Designing a minibinder against an Lrp/AsnC family regulator

This site asks a binder to satisfy several kinds of chemistry at once. The target, a leucine-responsive regulatory protein of the Lrp/AsnC family from Bacillota, presents a strand edge whose backbone offers hydrogen bonds, flanked by greasy side chains and scattered acidic groups. A binder of 70 residues must cover the greasy surface without stranding the polar atoms.

Target sequence: MDNLDLKILELLEHNGRLTHEEIGKRLNLSRPAIHQRISKLEASGIIKGYSAEIDWGAAGQGIRAFVFMNVKTTDFNDIMQRVMSIQVKGLKIEKCYRITGQWCMMLRIRASVTDQMTQLHDALLKIEGMLETFTMLILTESLQPEQAKEEV

Starting binder: MKIKLTFKGKESPFDSPEVKAAIDLLTKLKEEARNSKDPDALYKSLKDIEAFTVRSSKDGSKNEVEIIIR

Here is the predicted structure of the unmutated complex.
């Protein structure tokens, strides 16, 4: 892993649809050289995958929140698995984190209606060891500048 | 201005009509800002909100909603 690999990762983080040729032009490397480096980053698991960055509010899921949890457990892996297994129709648990400080775990979620938040709340508090939740509504988020504006 | 709602029993704060209405209003404000031609619309719509949090505990004793508007 060298500085060129880091630059490739930053370019792909900003725009995952860049072709190997486009990346090569920016870094003054050949398309085959970029292909080889990216293939190695994928095979090693440094690149875990590619996805779209979605405005879920525009897609009808405008309730975004962090949910902090305080738990009493002897097995955090088990309680995290149980949390991530919760199914609430129309709500997505985007990520679950084990964190330090006064809270033990944190979720990032999206939903479309308040009843989905009730269902998540009820499901979380039924988990043995779950003591309390603290939900913070996300007001806005900042995104990095769009790649096309800087290139074209 | 500070609005603090406390709850008796184990009922979800998210079932409160006041909380539902506040979340619906926030969602509507975000939608209107998204559709605006003003690049600062979202900031202007939300700049006065300092906090919107919901606390829940298993026995309901800590159930609380806090909304702080400057």
């Amino acid at each position: 892993m060298d500085n060129l690999d880091l630059k490739i990762l930053e370019l792909l983080e900003h725009n995952g649809r860049l072709t190997h040729e486009e990346i090569g032009k920016r870094l003054n490397l050949s398309r085959p050289a970029i292909h080889q480096r990216i293939s190695k980053l994928e095979a090693s698991g440094i690149i875990k995958g590619y996805s779209a960055e979605i405005d879920w509010g525009a897609a009808g899921q405008g309730i975004r929140a962090f949910v902090f949890m305080n738990v009493k457990t002897t097995d955090f892996n088990d309680i995290m698995q149980r949390v991530m297994s919760i199914q609430v129709k129309g709500l997505k648990i985007e990520k679950c984190y084990r964190i330090t400080g006064q809270w033990c775990m944190m979720l990032r979620i999206r939903a479309s209606v308040t009843d989905q938040m009730t269902q998540l709340h009820d499901a979380l508090l039924k988990i043995e060891g779950m003591l309390e939740t603290f939900t913070m509504l996300i007001l806005t988020e900042s995104l990095q500048p769009e790649q096309a504006k800087e290139e074209v | 201005m500070k609005i603090k709602l406390t709850f008796k029993g184990k009922e979800s704060p998210f079932d409160s009509p006041e909380v539902k209405a506040a979340i619906d209003l926030l969602t509507k404000l975000k939608e209107e800002a998204r559709n605006s031609k003003d690049p600062d619309a979202l900031y202007k719509s939300l700049k006065d909100i300092e906090a919107f949090t919901v606390r829940s505990s298993k026995d309901g004793s800590k159930n609380e909603v806090e909304i702080i508007i400057r």

Every structure and outcome here comes from computer modelling, and none is measured. Each candidate is made from the working design, the best so far, and compared with it. Mutations are always in the binder.

1. Problem: Binder F14 rests against target M117, T118, H121 and T135, while binder L42 and I49 touch target T140 and L139, respectively. What does F14L/L42R/I49R do? Solution: Computed binding goes down sharply, and the model cannot place the binder reliably. Trading hydrophobic contacts for charged arginines may be costly, but the mutations cannot be judged separately.

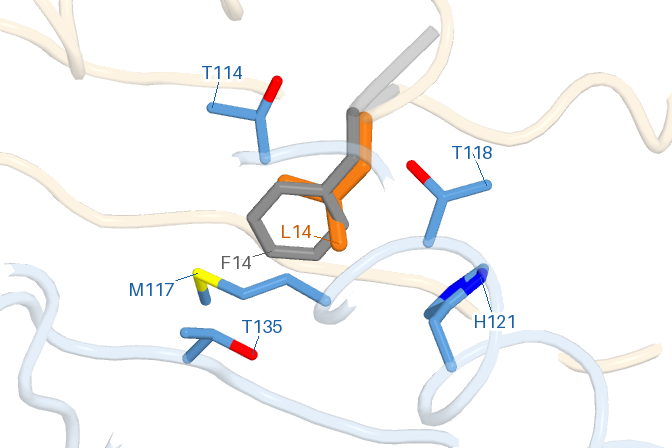
F14L near target M117, T118, H121 and T135, with the old side chain gray, the new one orange and target residues blue. Only one of the repeated predictions is pictured each time, with dashes for its possible hydrogen bonds; only those that persist from model to model count as bonds in the text.

2. Problem: Binder K30 hydrogen-bonds to the backbone of target I138 and L139. On the binder's pairing strand, T53 touches target F134 and M136, and V54 pairs with target T135. How does K30L/T53I/V54N fare? Solution: It scores far below the working design, with no dependable predicted pose. Leucine cannot supply lysine's side-chain hydrogen bonds, and asparagine favors strands less than valine, so either could contribute.

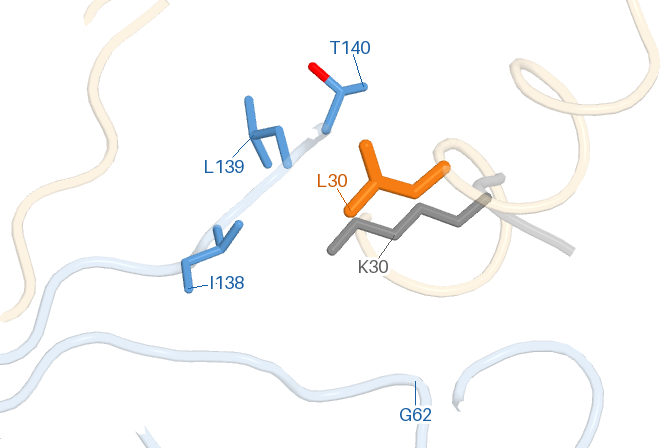
K30L beside target G62, I138, L139 and T140.

3. Problem: Binder R55 lies against target W103 and F134 and forms a salt bridge with target E132. What if it changes along with the residues touching target T140 and L139, in L42M/I49R/R55Y? Solution: Computed binding drops steeply, and the binder's placement is uncertain. I49R, shared with candidate 1, is a suspect because it puts charge beside a leucine, but it is never tested alone.

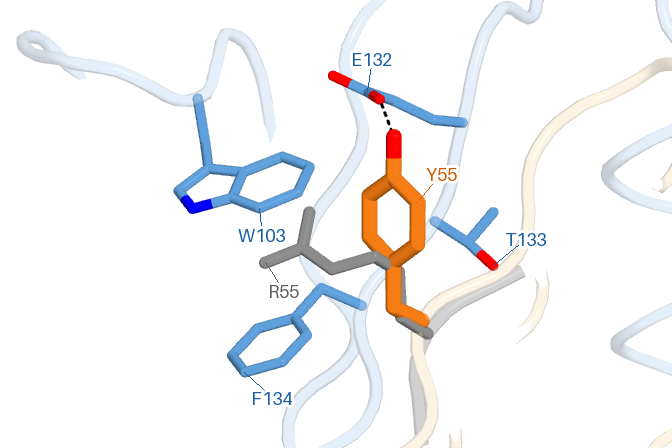
R55Y beside target W103, E132 and F134.

4. Problem: Binder I23 contacts target I63, T114 and L137, binder F52 pairs with and leans on L137, and binder K30 bonds to the target backbone. What follows from I23M/K30Y/F52M? Solution: The prediction falls far below the working design. M52 keeps its contacts, but M23 loses target I63, Y30 touches target G62 instead of making the hydrogen bonds, and binder L26 leaves target L139. The first helix probably sits less securely.

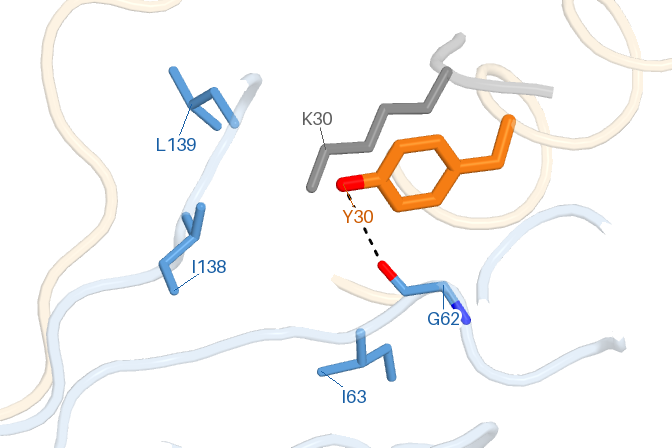
K30Y near target G62, I63, I138 and L139.

5. Problem: Binder R34 forms a salt bridge with target D55 and covers target G57 and A58, while binder V54 pairs with target T135. How does the conservative R34K/V54I compare? Solution: Computed binding goes down. The salt bridge and pairing survive, but K34 no longer covers G57 and A58, and binder S56 loses its hydrogen bond to target H121. Despite new contacts nearby, preserving charge and hydrophobicity seems insufficient when shapes change.

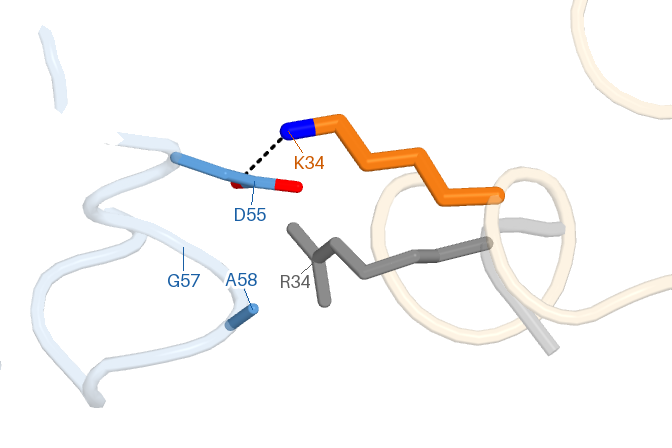
R34K with target D55, G57 and A58.

6. Problem: Binder F14 and S56 both touch target H121, the serine through a hydrogen bond. What is the effect of F14L/S56V? Solution: This candidate scores below the working design in the model. L14 still touches H121 but falls short of target T135. V56 keeps its strand pairing and exchanges H121 for target L125, while binder D15 loses its hydrogen bond to target T118. Reduced reach and lost polar contacts are both plausible causes.

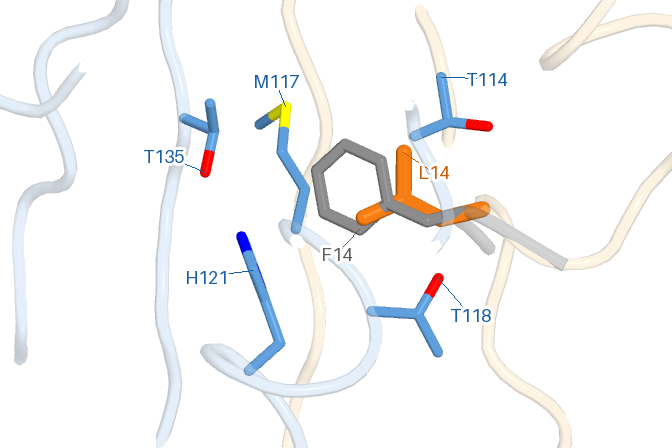
F14L against target M117, T118, H121 and T135.

7. Problem: Binder T27 only grazes target I63, and binder L46 touches target L139. Where does T27V/L46V land? Solution: Computed binding goes up, and this becomes the working design. V27 settles against target G62 and V46 still reaches L139. Replacing threonine's hydroxyl with a methyl may suit this nonpolar patch, although the gain belongs to the pair.

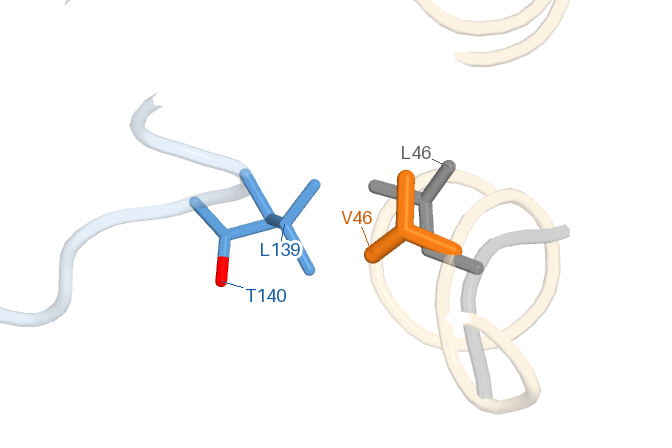
L46V beside target L139 and T140.

8. Problem: Binder L42 touches target T140, Y43 has no lasting target contact, and F52 pairs with target L137. What does L42V/Y43H/F52I bring? Solution: It scores above the working design in the prediction, and all three mutations are carried forward. V42 largely withdraws from T140, while H43 contacts and hydrogen-bonds to it. I52 preserves the pairing and packing at L137. The new hydrogen bond and isoleucine's preference for strands could each help.

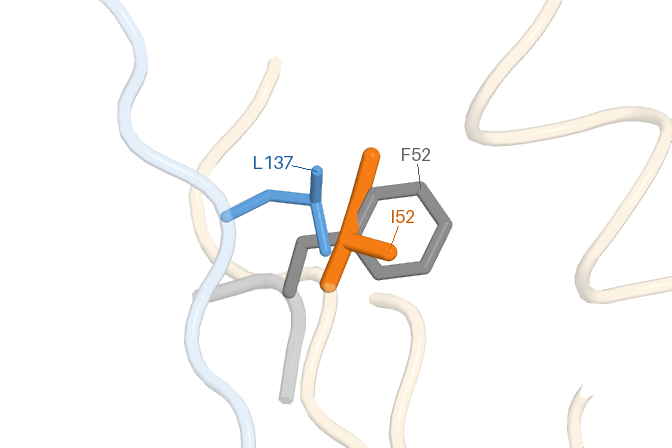
F52I beside target L137.

9. Problem: Binder I23 sits against target I63, T114 and L137, binder R34 bridges to target D55, and binder H43 bonds to target T140. What happens with I23T/R34Y/H43Y? Solution: Computed binding goes far down. T23 keeps the same neighbors, but Y34 retains only target A58, and Y43 scarcely reaches T140. Binder K30 also loses its bond to target L139 and gains one to target G62. The lost polar links probably matter, as may threonine's smaller greasy surface.

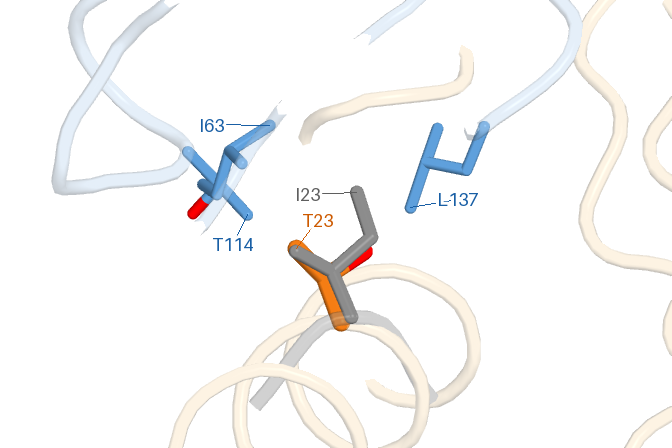
I23T among target I63, T114 and L137.

10. Problem: Binder V54 and S56 pair with target T135 and T133, and R55 between them bridges to target E132. How does the strand respond to V54A/R55M/S56P? Solution: The modelled result is far below the working design, and no trustworthy pose emerges. Proline lacks the backbone NH used in strand pairing, making it a likely culprit, though the other mutations remove bulk and charge.

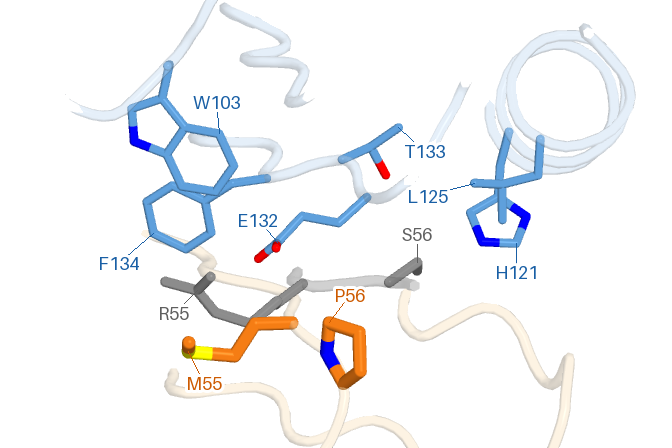
R55M and S56P, laid onto the earlier design's pose, near target W103, H121, E132, T133 and F134.

11. Problem: Binder I68, on the third strand, makes no consistent target contact. What does I68E do? Solution: Computed binding stays about level, and the mutation is not kept. E68 also stays clear of the target, which probably explains why the added charge matters little.

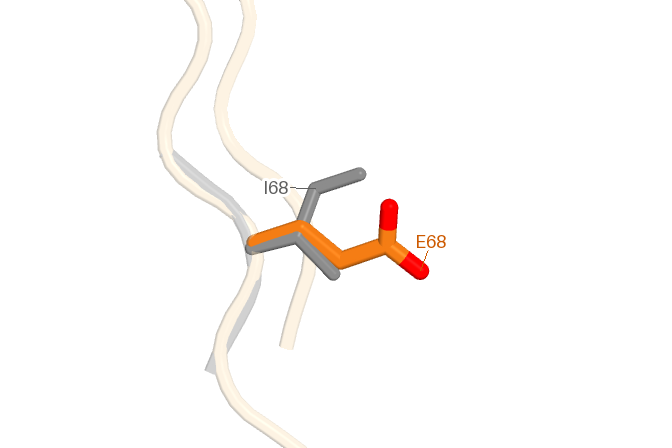
I68E, with no target residue close enough to draw.

12. Problem: Binder E50 is on the pairing strand but has no regular target partner. How does E50L compare? Solution: The prediction is essentially unchanged, so the working design stands. L50 finds no partner either, and apparently has no target surface to cover.

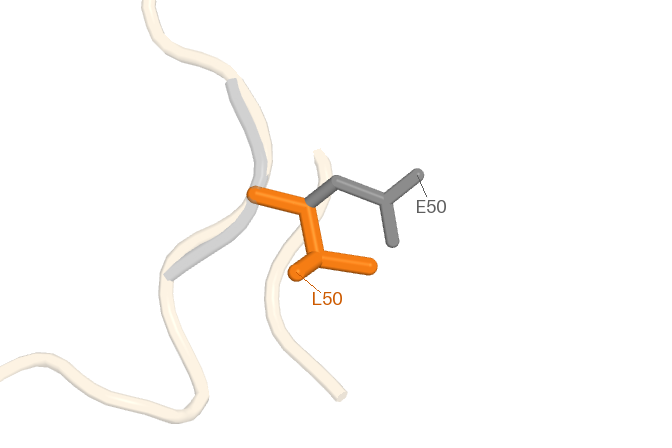
E50L, with no target residue within drawing range.

13. Problem: Binder L5, on the first strand, has no steady contact with the target. What comes of L5I? Solution: Computed binding holds roughly steady, and leucine stays. I5 is likewise off the interface, where so mild a swap is probably easy to absorb.

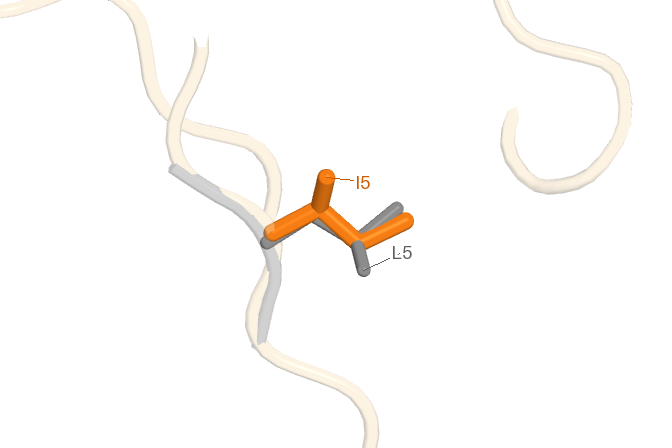
L5I, with no target residue near enough to show.

14. Problem: Binder S16 lies in the loop carrying F14, without a lasting target contact of its own. What is the effect of S16F? Solution: Computed binding goes up, and the mutation joins the working design. F16 makes no steady target contact either. Binder S57 now touches target E132, while binder D15 moves near the like-charged target D115. These contacts do not clearly explain the gain, which may come from a steadier loop.

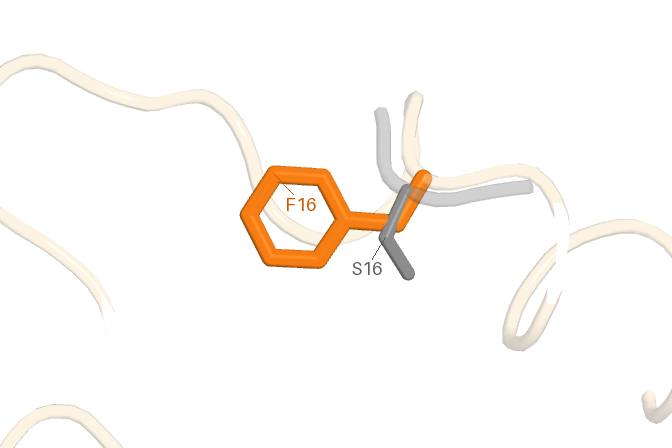
S16F, with no target residue close enough to appear.

15. Problem: Binder L26 touches target L137 and L139, and binder R55 contacts target W103 and F134 while bridging to E132. How does L26P/R55L fare? Solution: It scores about even in the model and is not adopted. P26 keeps only L139, and L55 only F134. The salt bridge therefore seems dispensable here. The contacts do not explain why a proline within a helix is tolerated.

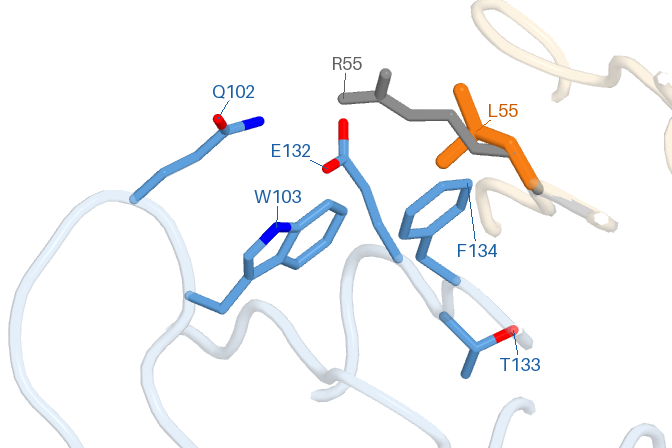
R55L near target W103, E132 and F134.

16. Problem: Binder F14 spans target M117, T118, H121 and T135, while binder R34 and K62 bridge to target D55 and E132, respectively. What follows from F14I/R34E/K62G? Solution: Computed binding goes down a long way. I14 misses T135, as leucine does in candidate 6, and the salt bridges from positions 34 and 62 vanish. E34 only skims target G57 and A58 and may be repelled by D55, though no single cause is isolated.

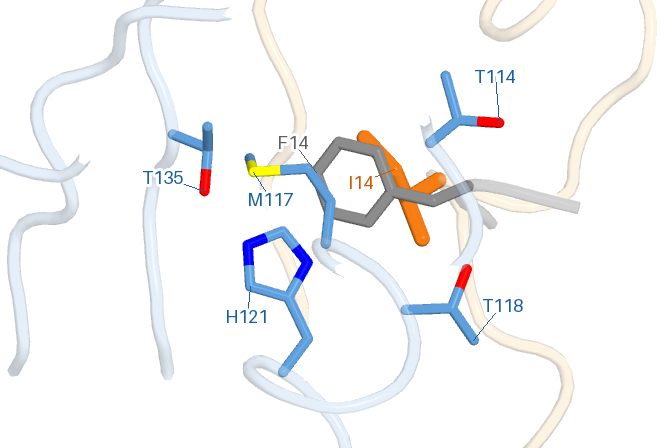
F14I near target M117, T118, H121 and T135.

The best design overall is candidate 14, carrying S16F/T27V/L42V/Y43H/L46V/F52I. Its computed binding is far above the start, and its predicted interface is confident.

Final binder: MKIKLTFKGKESPFDFPEVKAAIDLLVKLKEEARNSKDPDAVHKSVKDIEAITVRSSKDGSKNEVEIIIR

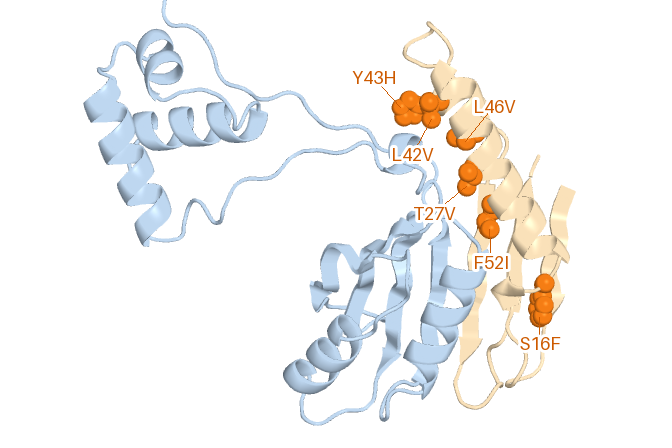
The whole final complex, with the target pale blue, the binder pale orange and side chains that differ from the start as orange spheres.

What does this target want? The predictions favor a binder strand whose I52, V54, S56 and K58 pair with the backbone of target L137, T135, T133 and L131. Beside it, they favor an aromatic ring at binder position 14, reaching across target M117, T118, H121 and T135, and aliphatic side chains at binder 23, 27 and 49 against target G62, I63, L137 and L139. Phenylalanine at binder 16 helps the prediction, apparently indirectly.

The favored polar links run from binder K30 to the backbone of target I138 and L139, binder R34 to target D55, binder H43 to target T140 and S142, and binder S56 to target H121. Binder R55 and K62 both meet target E132, although R55 appears replaceable.

The predictions disfavor candidates with proline in the pairing strand, arginine at binder 49, a smaller side chain at 14, or replacements for K30 or R34. Each of these comes with other mutations, so the warnings apply most firmly to the combinations tested.